Mutating an antibody Fv against a bacterial WYL domain protein

The target was a bacterial WYL domain-containing protein, possibly just one domain of it. Its binding site combined a helical stretch near the N-terminus with a long loop at the C-terminus.

Target sequence: MANHYEIFISAIHGMKQVKITFDSKEKGIIERICIPFDFGQSRRYKDGLDRFHFYDLDSPDGKHNLSILPEQLHGLEIIEIPFEPKDYVNWTPNWIVVRDWGLYS

Starting antibody Fv: VH: QVQLVQSGAEVKKPGASVKVSCKAFGYNFTDHNMHWVRQAPGQGLEWVGWIKPDNGNARYAQKFQGRVTMTRDTSISTAYMELSRLRSDDTAVYYCARDKGVFRKKSFDYWGQGTMVTVSS VL: DIQMTQSPSSVSASVGDRVTIACQASQSVIPVLNWYQQRPGKAPQLLIYKASSLASGVPSRFSGSGSGTDFTLTINSLQPEDFATYYCQQQLLVPLTFGGGTKLEIK

Predicted complex (target, then binder):
């Protein structure tokens, strides 16, 4: 849990893709290749709980936003494949995790 | 070499606004975020927010959201902080501080001399 | 928000003493943690960044350590000019937050 948090933040700062393994309520344990976005409370869920937020590159239905409670996350691994924030961020972000993503910081 | 020079002390009444300036010397102004930090008399340091001088985007601590505006003029390498609807507990020294800019080495490596803002009836 | 808790709030020590100041974060800040010195009537000055890296011009009697949530600033062989207030700061998550400060009095 603390280890996942630190790995996740490291991936944000390094602009690296991640492979996650998590307990999907619909599908059981699954894997996804993702872009790490942020860690904090979700605007979607009103429970006040912190979540890991990703862009899901493997999304089968085209819904790329993926928000996962820490207890749902079973594995997180940095893939040494970079990403460019401009390809995934099409809004003016208001991140909780401090980062240097140039125009998309 | 690097120097941040702030505008002079201000005395204001409750309900007024104050605008503090911070002129940067000795570095490329748009390469570093500028932060504002305040310190009430005898108290600790409190982060107010930052501005990115290259595009003007600013981020504020929640307690100041709606009362603070941070701006800059890149032609004169100057950052500004304006605080409105002043009240007595806004009495503080206001500092500008440069962010070193490199992640995991981010730190406030140069500070302005401070601007005392006194809010009294 | 990450709450930063410093201890002690004040300390009195003699020239030549070793002083240790603690800073605890309410959650991991990795080592994105800074220490500042503020002498009376002056702006703060950067002492240590990234938990343990000395800023330019800072004497080697200052050192920082720690990771995660628990950090320390150590002053070896305290000098009269070290009379100041010391602040830790995290710069990992918005809002950026400081510890409450530790006032060092030299006796």
């Amino acid at each position: 849990m603390a280890n996942h948090y630190e790995i996740f933040i490291s991936a944000i700062h390094g602009m690296k893709q991640v492979k996650i393994t998590f307990d999907s309520k619909e599908k059981g344990i699954i894997e996804r290749i993702c872009i790490p976005f942020d860690f904090g409370q979700s605007r979607r869920y009103k429970d006040g709980l912190d979540r890991f937020h990703f862009y899901d590159l493997d999304s089968p239905d085209g819904k790329h936003n993926l928000s996962i409670l820490p207890e749902q996350l079973h594995g997180l691994e940095i893939i040494e494949i970079p990403f460019e924030p401009k390809d995934y961020v099409n809004w003016t972000p208001n991140w909780i995790v401090v980062r240097d993503w140039g125009l998309y910081s | 070499q690097v120097q941040l020079v702030q505008s002079g002390a201000e005395v204001k009444k409750p309900g007024a606004s104050v605008k503090v300036s911070c002129k940067a010397f000795g570095y490329n102004f748009t390469d570093h975020n500028m932060h504002w930090v305040r310190q009430a008399p005898g108290q600790g340091l409190e982060w107010v927010g930052w501005i990115k001088p290259d595009n003007g985007n600013a981020r504020y601590a929640q307690k100041f959201q709606g009362r603070v505006t941070m701006t800059r003029d890149t032609s004169i390498s100057t950052a500004y902080m304006e605080l409105s609807r002043l009240r007595s507990d806004d009495t503080a020294v206001y500092y500008c501080a440069r962010d070193k800019g490199v992640f995991r080495k981010k730190s406030f490596d140069y500070w302005g001399q401070g601007t005392m803002v006194t809010v009294s009836s | 928000d990450i709450q930063m808790t410093q201890s002690p709030s004040s300390v009195s020590a003699s020239v030549g003493d070793r002083v240790t100041i603690a800073c605890q974060a309410s959650q991991s800040v990795i080592p994105v943690l800074n220490w500042y010195q503020q002498r009376p009537g002056k702006a703060p000055q950067l002492l240590i960044y990234k938990a343990s890296s000395l800023a330019s011009g800072v004497p080697s009697r200052f050192s920082g350590s720690g990771s995660g949530t628990d950090f320390t600033l150590t002053i070896n062989s305290l000098q009269p000019e070290d009379f100041a207030t010391y602040y830790c700061q995290q710069q990992l998550l918005v809002p950026l937050t400081f510890g409450g400060g530790t006032k060092l009095e030299i006796k």

Numbering runs sequentially along each chain, without an antibody scheme. H: and L: mark the binder's heavy and light chains, and unprefixed residues are the target's. All structures and effects came from comparing computed models, not from measurement.

Initially, CDR-L1 lay against Tyr5, Glu6 and Ile9 in the helix, while CDR-L3 paired its backbone with Ile96 and Val98 in the loop. CDR-H3 reached His13 and Val98, and CDR-H2 met the loop at points from Asn94 to Ser105.

Round 1 combined H:D99L and H:R104L in CDR-H3. H:Asp99 had no stable target contact, and H:Arg104 only grazed Ser10. The variant was predicted to bind much more weakly. It could not be placed reliably, so contacts offered no explanation, though the aspartate may have supported the shape of CDR-H3.

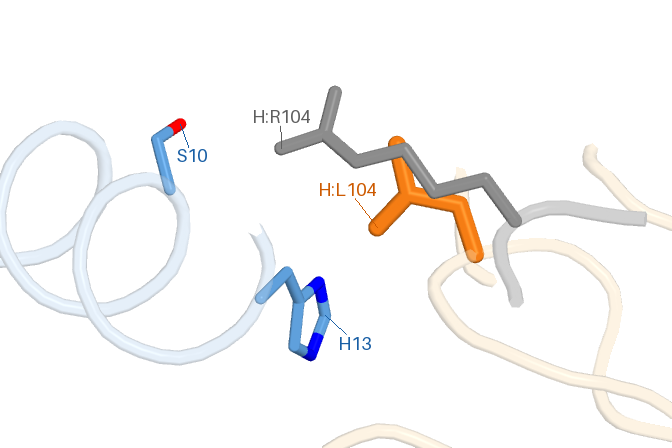
H:R104L near Ser10 and His13, with the old side chain in gray, the new one in orange and target residues in blue. Here and below, any dashes link polar atoms that lie close in one sampled model; the description keeps to bonds found in a majority of the models.

Round 2 tried H:N55F in CDR-H2 and H:K106R in CDR-H3. H:Asn55 brushed Leu103, and H:Lys106 rested on Val98. The modelled interaction got stronger, making this the best design so far. H:Phe55 packed against Gly102 and Leu103, while the arginine stayed on Val98. Nearby, H:Lys52 gained a salt bridge to Asp100 and H:Asn57 a hydrogen bond to the Gly102 backbone, although L:Ser28 lost its bond to Glu6. The ring probably gave the target loop a nonpolar surface to settle against, but neither mutation was tested alone.

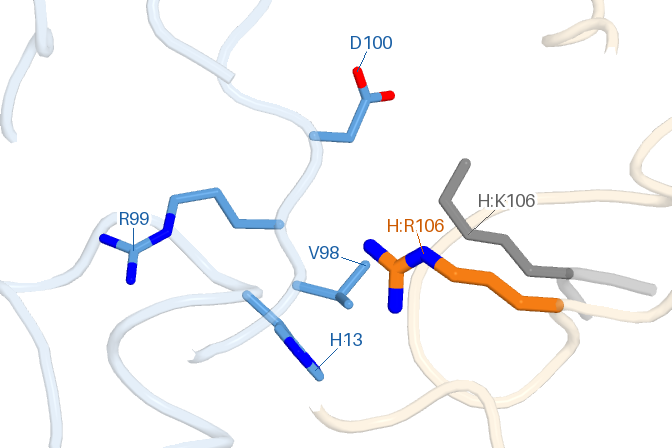
H:K106R with His13, Val98, Arg99 and Asp100.

Round 3 paired H:F55N with H:F103G, replacing the ring on Gly102 and Leu103 and the CDR-H3 ring on His13. This was predicted to impair binding severely. The asparagine hardly reached Leu103, the glycine made no lasting contact, and the bonds just gained by H:Lys52 and H:Asn57 disappeared. Lost packing at either site could have been responsible.

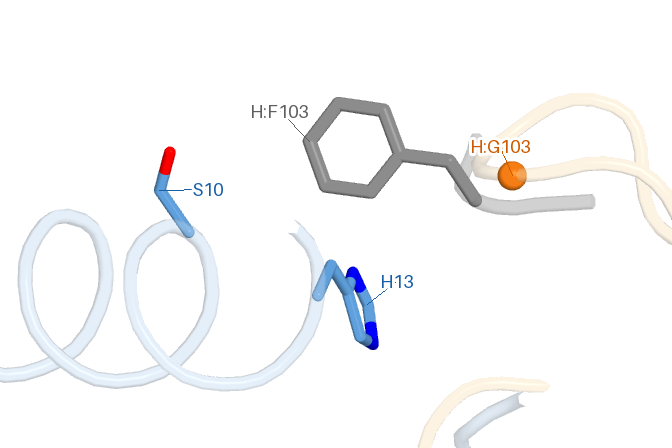
H:F103G beside Ser10 and His13.

Round 4 altered CDR-H2 with H:F55W, H:N57Y and H:R59S. H:Phe55 covered Gly102 and Leu103, H:Asn57 hydrogen-bonded to their backbone, and H:Arg59 lay along Asn94 while bonding to the Trp95 backbone. The set was predicted to be very harmful, and no dependable model of the complex emerged. Larger rings may have crowded the loop, and serine was probably too short to replace arginine.

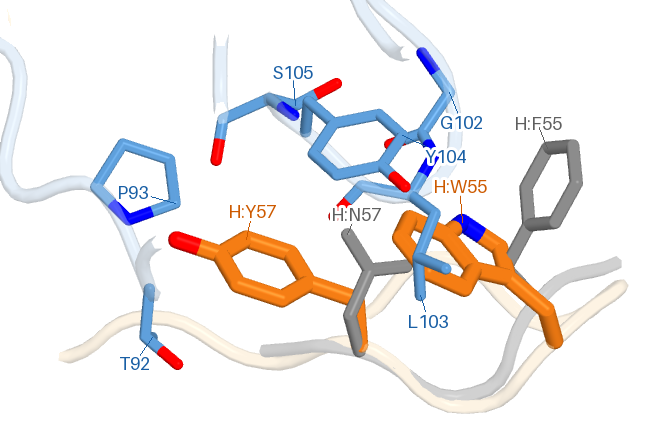
H:N57Y and H:F55W laid onto the earlier design's pose, near Thr92, Pro93 and Gly102 to Ser105.

Round 5 brought H:D54Y in CDR-H2 together with the reversion H:R106K. H:Asp54 had no consistent partner on the target, and H:Arg106 lay on Val98. This design was predicted to bind more tightly, and both mutations were carried forward. The lysine retained Val98 and added a salt bridge to Asp100, whereas H:Tyr54 made no regular contact. Lysine's aliphatic stem and charged tip seemed suited to a valine near an aspartate, although removing the negative charge of H:Asp54 could also have helped indirectly.

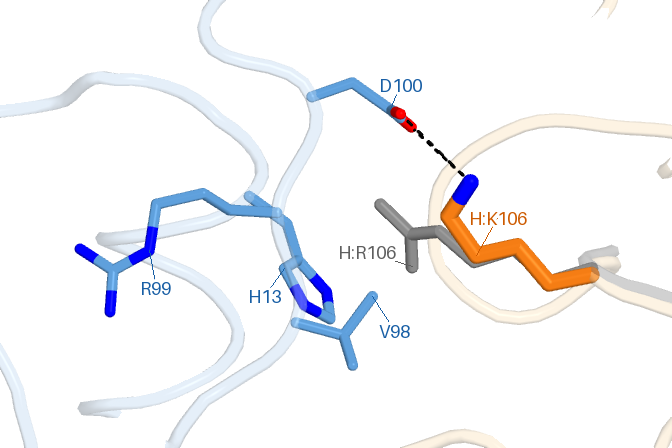
H:R106K among His13, Val98, Arg99 and Asp100.

Round 6 changed CDR-H3 through H:F103R, H:R104Y and H:K106H. By now H:Phe103 both touched His13 and bonded through its backbone to Asp100, H:Arg104 hydrogen-bonded to Ser10, and H:Lys106 held Val98 and Asp100. The modelled interaction became far weaker. The tyrosine took over His13, the new arginine merely skimmed Asp100, and the histidine hydrogen-bonded to Asp100 without covering Val98. L:Ile30 also left Glu6 and Ile9. Trading a salt bridge for a bond from a shorter, mostly neutral side chain plausibly contributed.

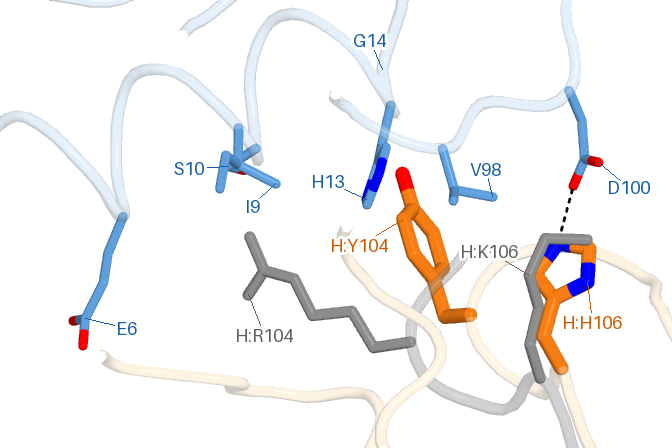
H:R104Y and H:K106H with target residues including Ser10, His13, Val98 and Asp100.

Round 7 introduced H:K106N and, in CDR-L1, L:I30L. The lysine engaged Val98 and Asp100, and the isoleucine sat against Tyr5, Glu6 and Ile9. Together the mutations were predicted to impair binding. The asparagine lost touch with the target, the leucine retained only Glu6, and the H:Lys52 salt bridge went too. Leaving Asp100 without its positive partners was a likely cost, alongside reduced packing on the helix.

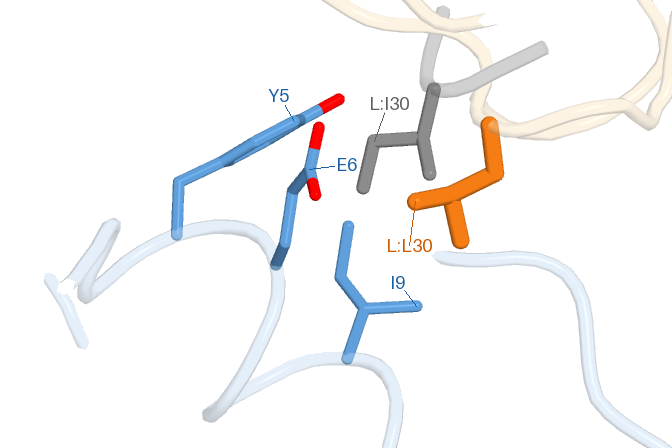
L:I30L against Tyr5, Glu6 and Ile9.

Round 8 tested H:F55N, H:R104K and, in CDR-L3, L:Q91T. H:Phe55 lay on Gly102 and Leu103, H:Arg104 bonded to Ser10, and L:Gln91 just reached Val98. The resulting Fv was predicted to bind far more weakly. It shifted on the target, with H:Asn55 out of contact, H:Lys104 grazing Asp100 and L:Thr91 grazing Val98. H:Tyr54 now met Leu103, but the H:Lys52 salt bridge broke, suggesting that CDR-H2 had lost its seating.

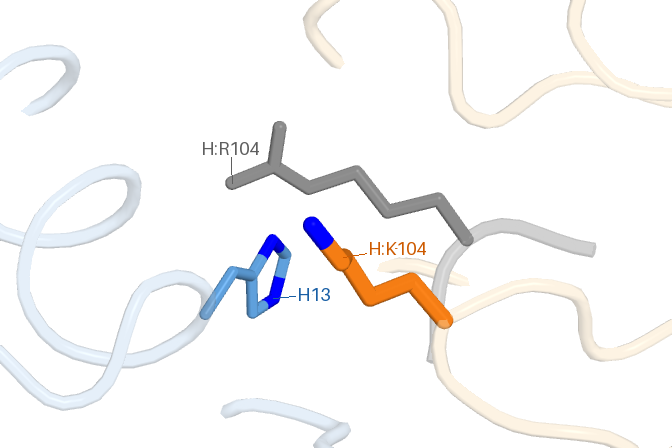
H:R104K near His13, with the old binder laid onto the new pose.

Round 9 coupled H:F55N with L:Q91Y, again replacing the ring on Gly102 and Leu103 and the glutamine at the edge of Val98. The pair was predicted to be strongly harmful. The binder moved, leaving the tyrosine against Val98 and the asparagine faintly touching Thr92. H:Trp50 parted from Ser105, H:Lys52 lost its salt bridge and H:Asn57 its bond to Leu103, which apparently outweighed any benefit from the new packing.

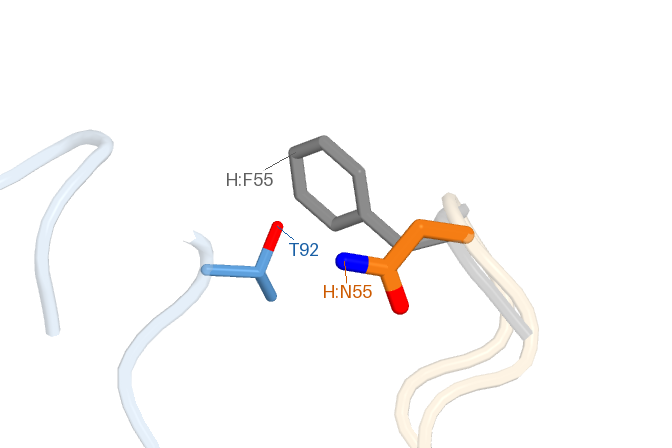
H:F55N near Thr92, with the old binder laid onto the new pose.

Round 10 made the mutations H:N57K, H:R104L and L:V94F. H:Asn57 bonded to the backbone of Gly102 and Leu103, H:Arg104 bonded to Ser10, and L:Val94 in CDR-L3 had both packing and backbone pairing with Ile96. The modelled interaction got weaker. H:Lys57 held Leu103 but not Gly102, H:Leu104 found no steady partner, and L:Phe94 kept only the backbone bond. These losses probably mattered more than a new contact between H:Phe103 and Ile9.

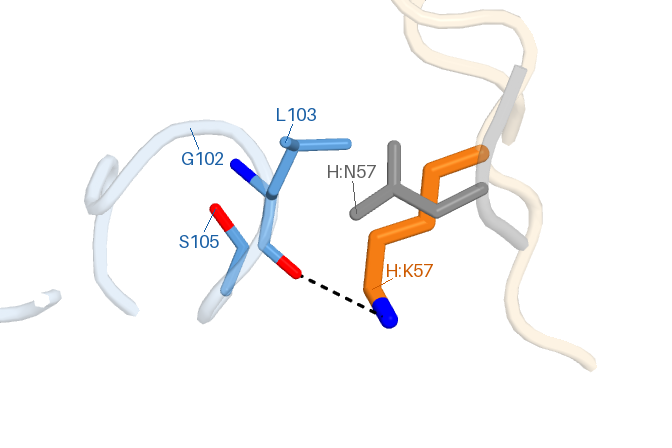
H:N57K alongside Gly102, Leu103 and Ser105.

Round 11 joined H:F55N, at the contact with Gly102 and Leu103, to L:I30L, at the contact with Tyr5, Glu6 and Ile9. Binding was predicted to be greatly impaired. The leucine still covered Glu6 and Ile9, but the asparagine disengaged, and H:Trp50, H:Lys52 and H:Asn57 suffered the same losses as in round 9. That pattern pointed mainly to the missing ring.

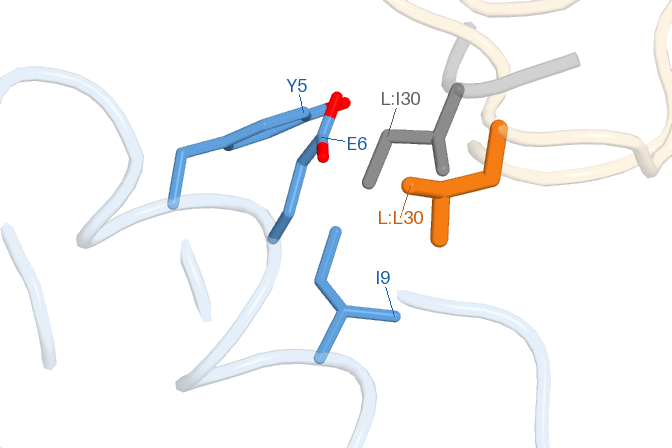
L:I30L with Tyr5, Glu6 and Ile9.

Round 12 combined H:F55N with H:V102N in CDR-H3. The phenylalanine rested on Gly102 and Leu103, while the valine only skirted Asp100. In the model, the interaction weakened sharply. H:Asn55 scarcely met Leu103, H:Asn102 stayed at the fringe of Asp100, and the H:Lys52 salt bridge was lost again. H:Tyr54 leaned on Leu103, as in rounds 8 and 11, but seemed unable to stand in for H:Phe55.

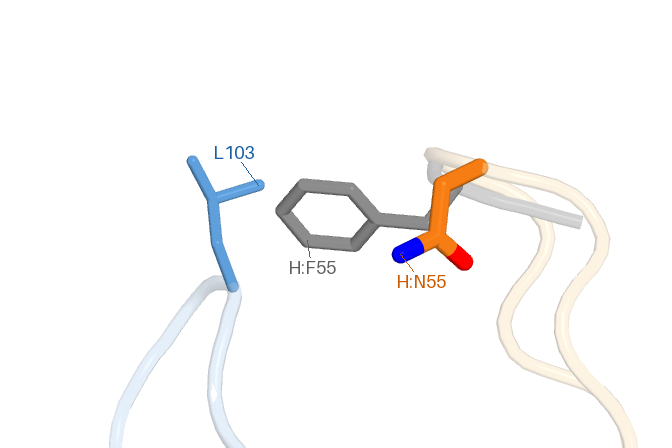
H:F55N beside Leu103, with the old binder laid onto the new pose.

Round 13 put H:F55N with H:D99G, changing the ring over Gly102 and Leu103 and an aspartate with no persistent target contact. These mutations were predicted to be very harmful. The binder's placement was too uncertain for contacts to be read. Both variants lacking H:Asp99 behaved this way, consistent with a structural role, though each carried another mutation.

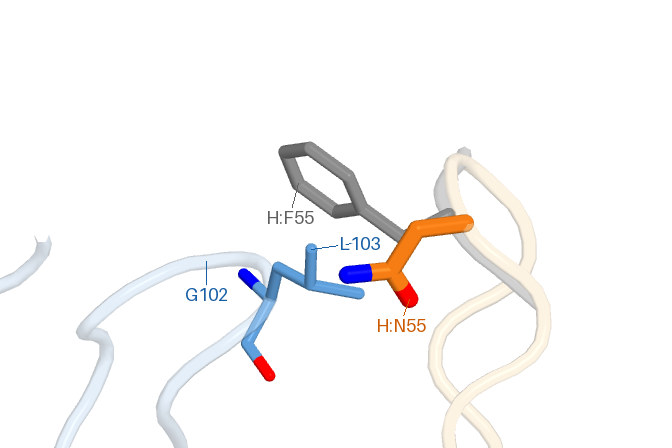
H:F55N laid onto the earlier design's pose, next to Gly102 and Leu103.

Round 14 tried H:N57D and L:L93V. H:Asn57 bonded to the backbone of Gly102 and Leu103, and L:Leu93 in CDR-L3 nestled against Ile96 and Val97. The variant was predicted to bind much more weakly, and it had no trustworthy pose. Aspartate lacks asparagine's side-chain hydrogen-bond donor and might have been repelled by Asp100, while valine may have been too short for the hydrophobic patch.

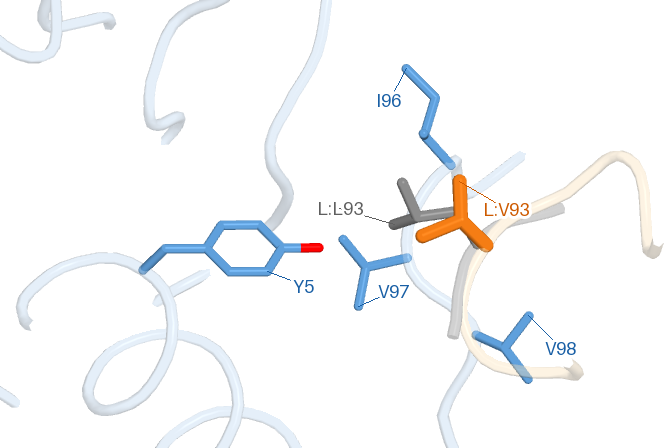
L:L93V with Tyr5, Ile96, Val97 and Val98.

Round 15 introduced H:F103N, H:R104K and L:L92V. H:Phe103 lay on His13 with its backbone bonded to Asp100, H:Arg104 bonded to Ser10, and L:Leu92 in CDR-L3 touched Tyr5 and paired with the Val98 backbone. The combination was predicted to improve binding and was kept. H:Asn103 preserved the His13 packing and the Asp100 bond, and L:Val92 preserved the backbone pairing. However, the valine left Tyr5, H:Lys104 had no stable contact, and L:Ile30 came off Ile9, so the contacts did not explain the gain.

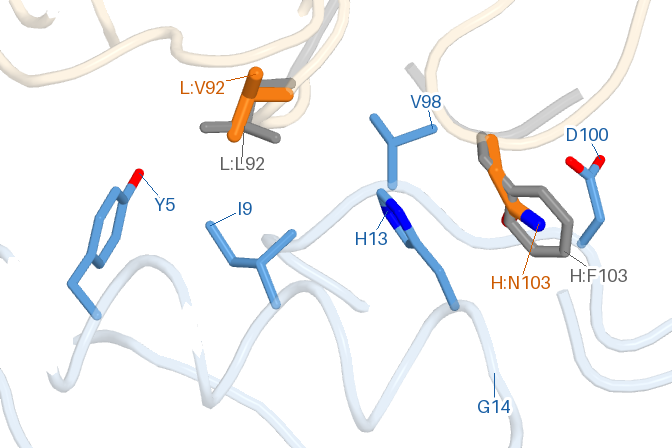
L:L92V and H:F103N with target residues including Tyr5, His13, Val98 and Asp100.

The round 15 design was the best overall and was predicted to bind much more tightly than the start, with a confidently modelled interface. It carried H:D54Y, H:N55F, H:F103N, H:R104K and L:L92V.

Final sequence: VH: QVQLVQSGAEVKKPGASVKVSCKAFGYNFTDHNMHWVRQAPGQGLEWVGWIKPYFGNARYAQKFQGRVTMTRDTSISTAYMELSRLRSDDTAVYYCARDKGVNKKKSFDYWGQGTMVTVSS VL: DIQMTQSPSSVSASVGDRVTIACQASQSVIPVLNWYQQRPGKAPQLLIYKASSLASGVPSRFSGSGSGTDFTLTINSLQPEDFATYYCQQQVLVPLTFGGGTKLEIK

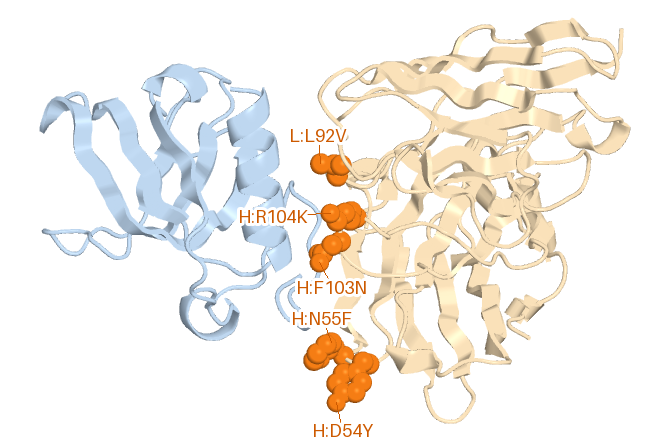
The whole final complex, with the target in pale blue, the binder in pale orange and side chains that differ from the start as orange spheres.

Overall, the predictions favored a binder that gripped the C-terminal loop. That meant a nonpolar ring, H:Phe55, on Gly102 and Leu103, a neutral amide, H:Asn57, on their backbone, and the positive charges of H:Lys52 and H:Lys106 beside Asp100. The long H:Arg59 held Asn94 and Trp95, the hydrophobic L:Leu93 covered Ile96 and Val97, and the flanking valines paired with the target's backbone. On the helix, L:Ser28 and L:Ile30 were retained, and His13 accepted either phenylalanine or asparagine at H:103.

Because mutations always came in groups, individual preferences remained inferences. The most consistent warning was against returning H:Phe55 to asparagine, which accompanied much weaker predicted binding every time. The predictions also disfavored variants that removed the charge at H:106, put glycine or arginine at H:103, shortened L:Leu93, or replaced H:Asn57, H:Asp99 or L:Ile30.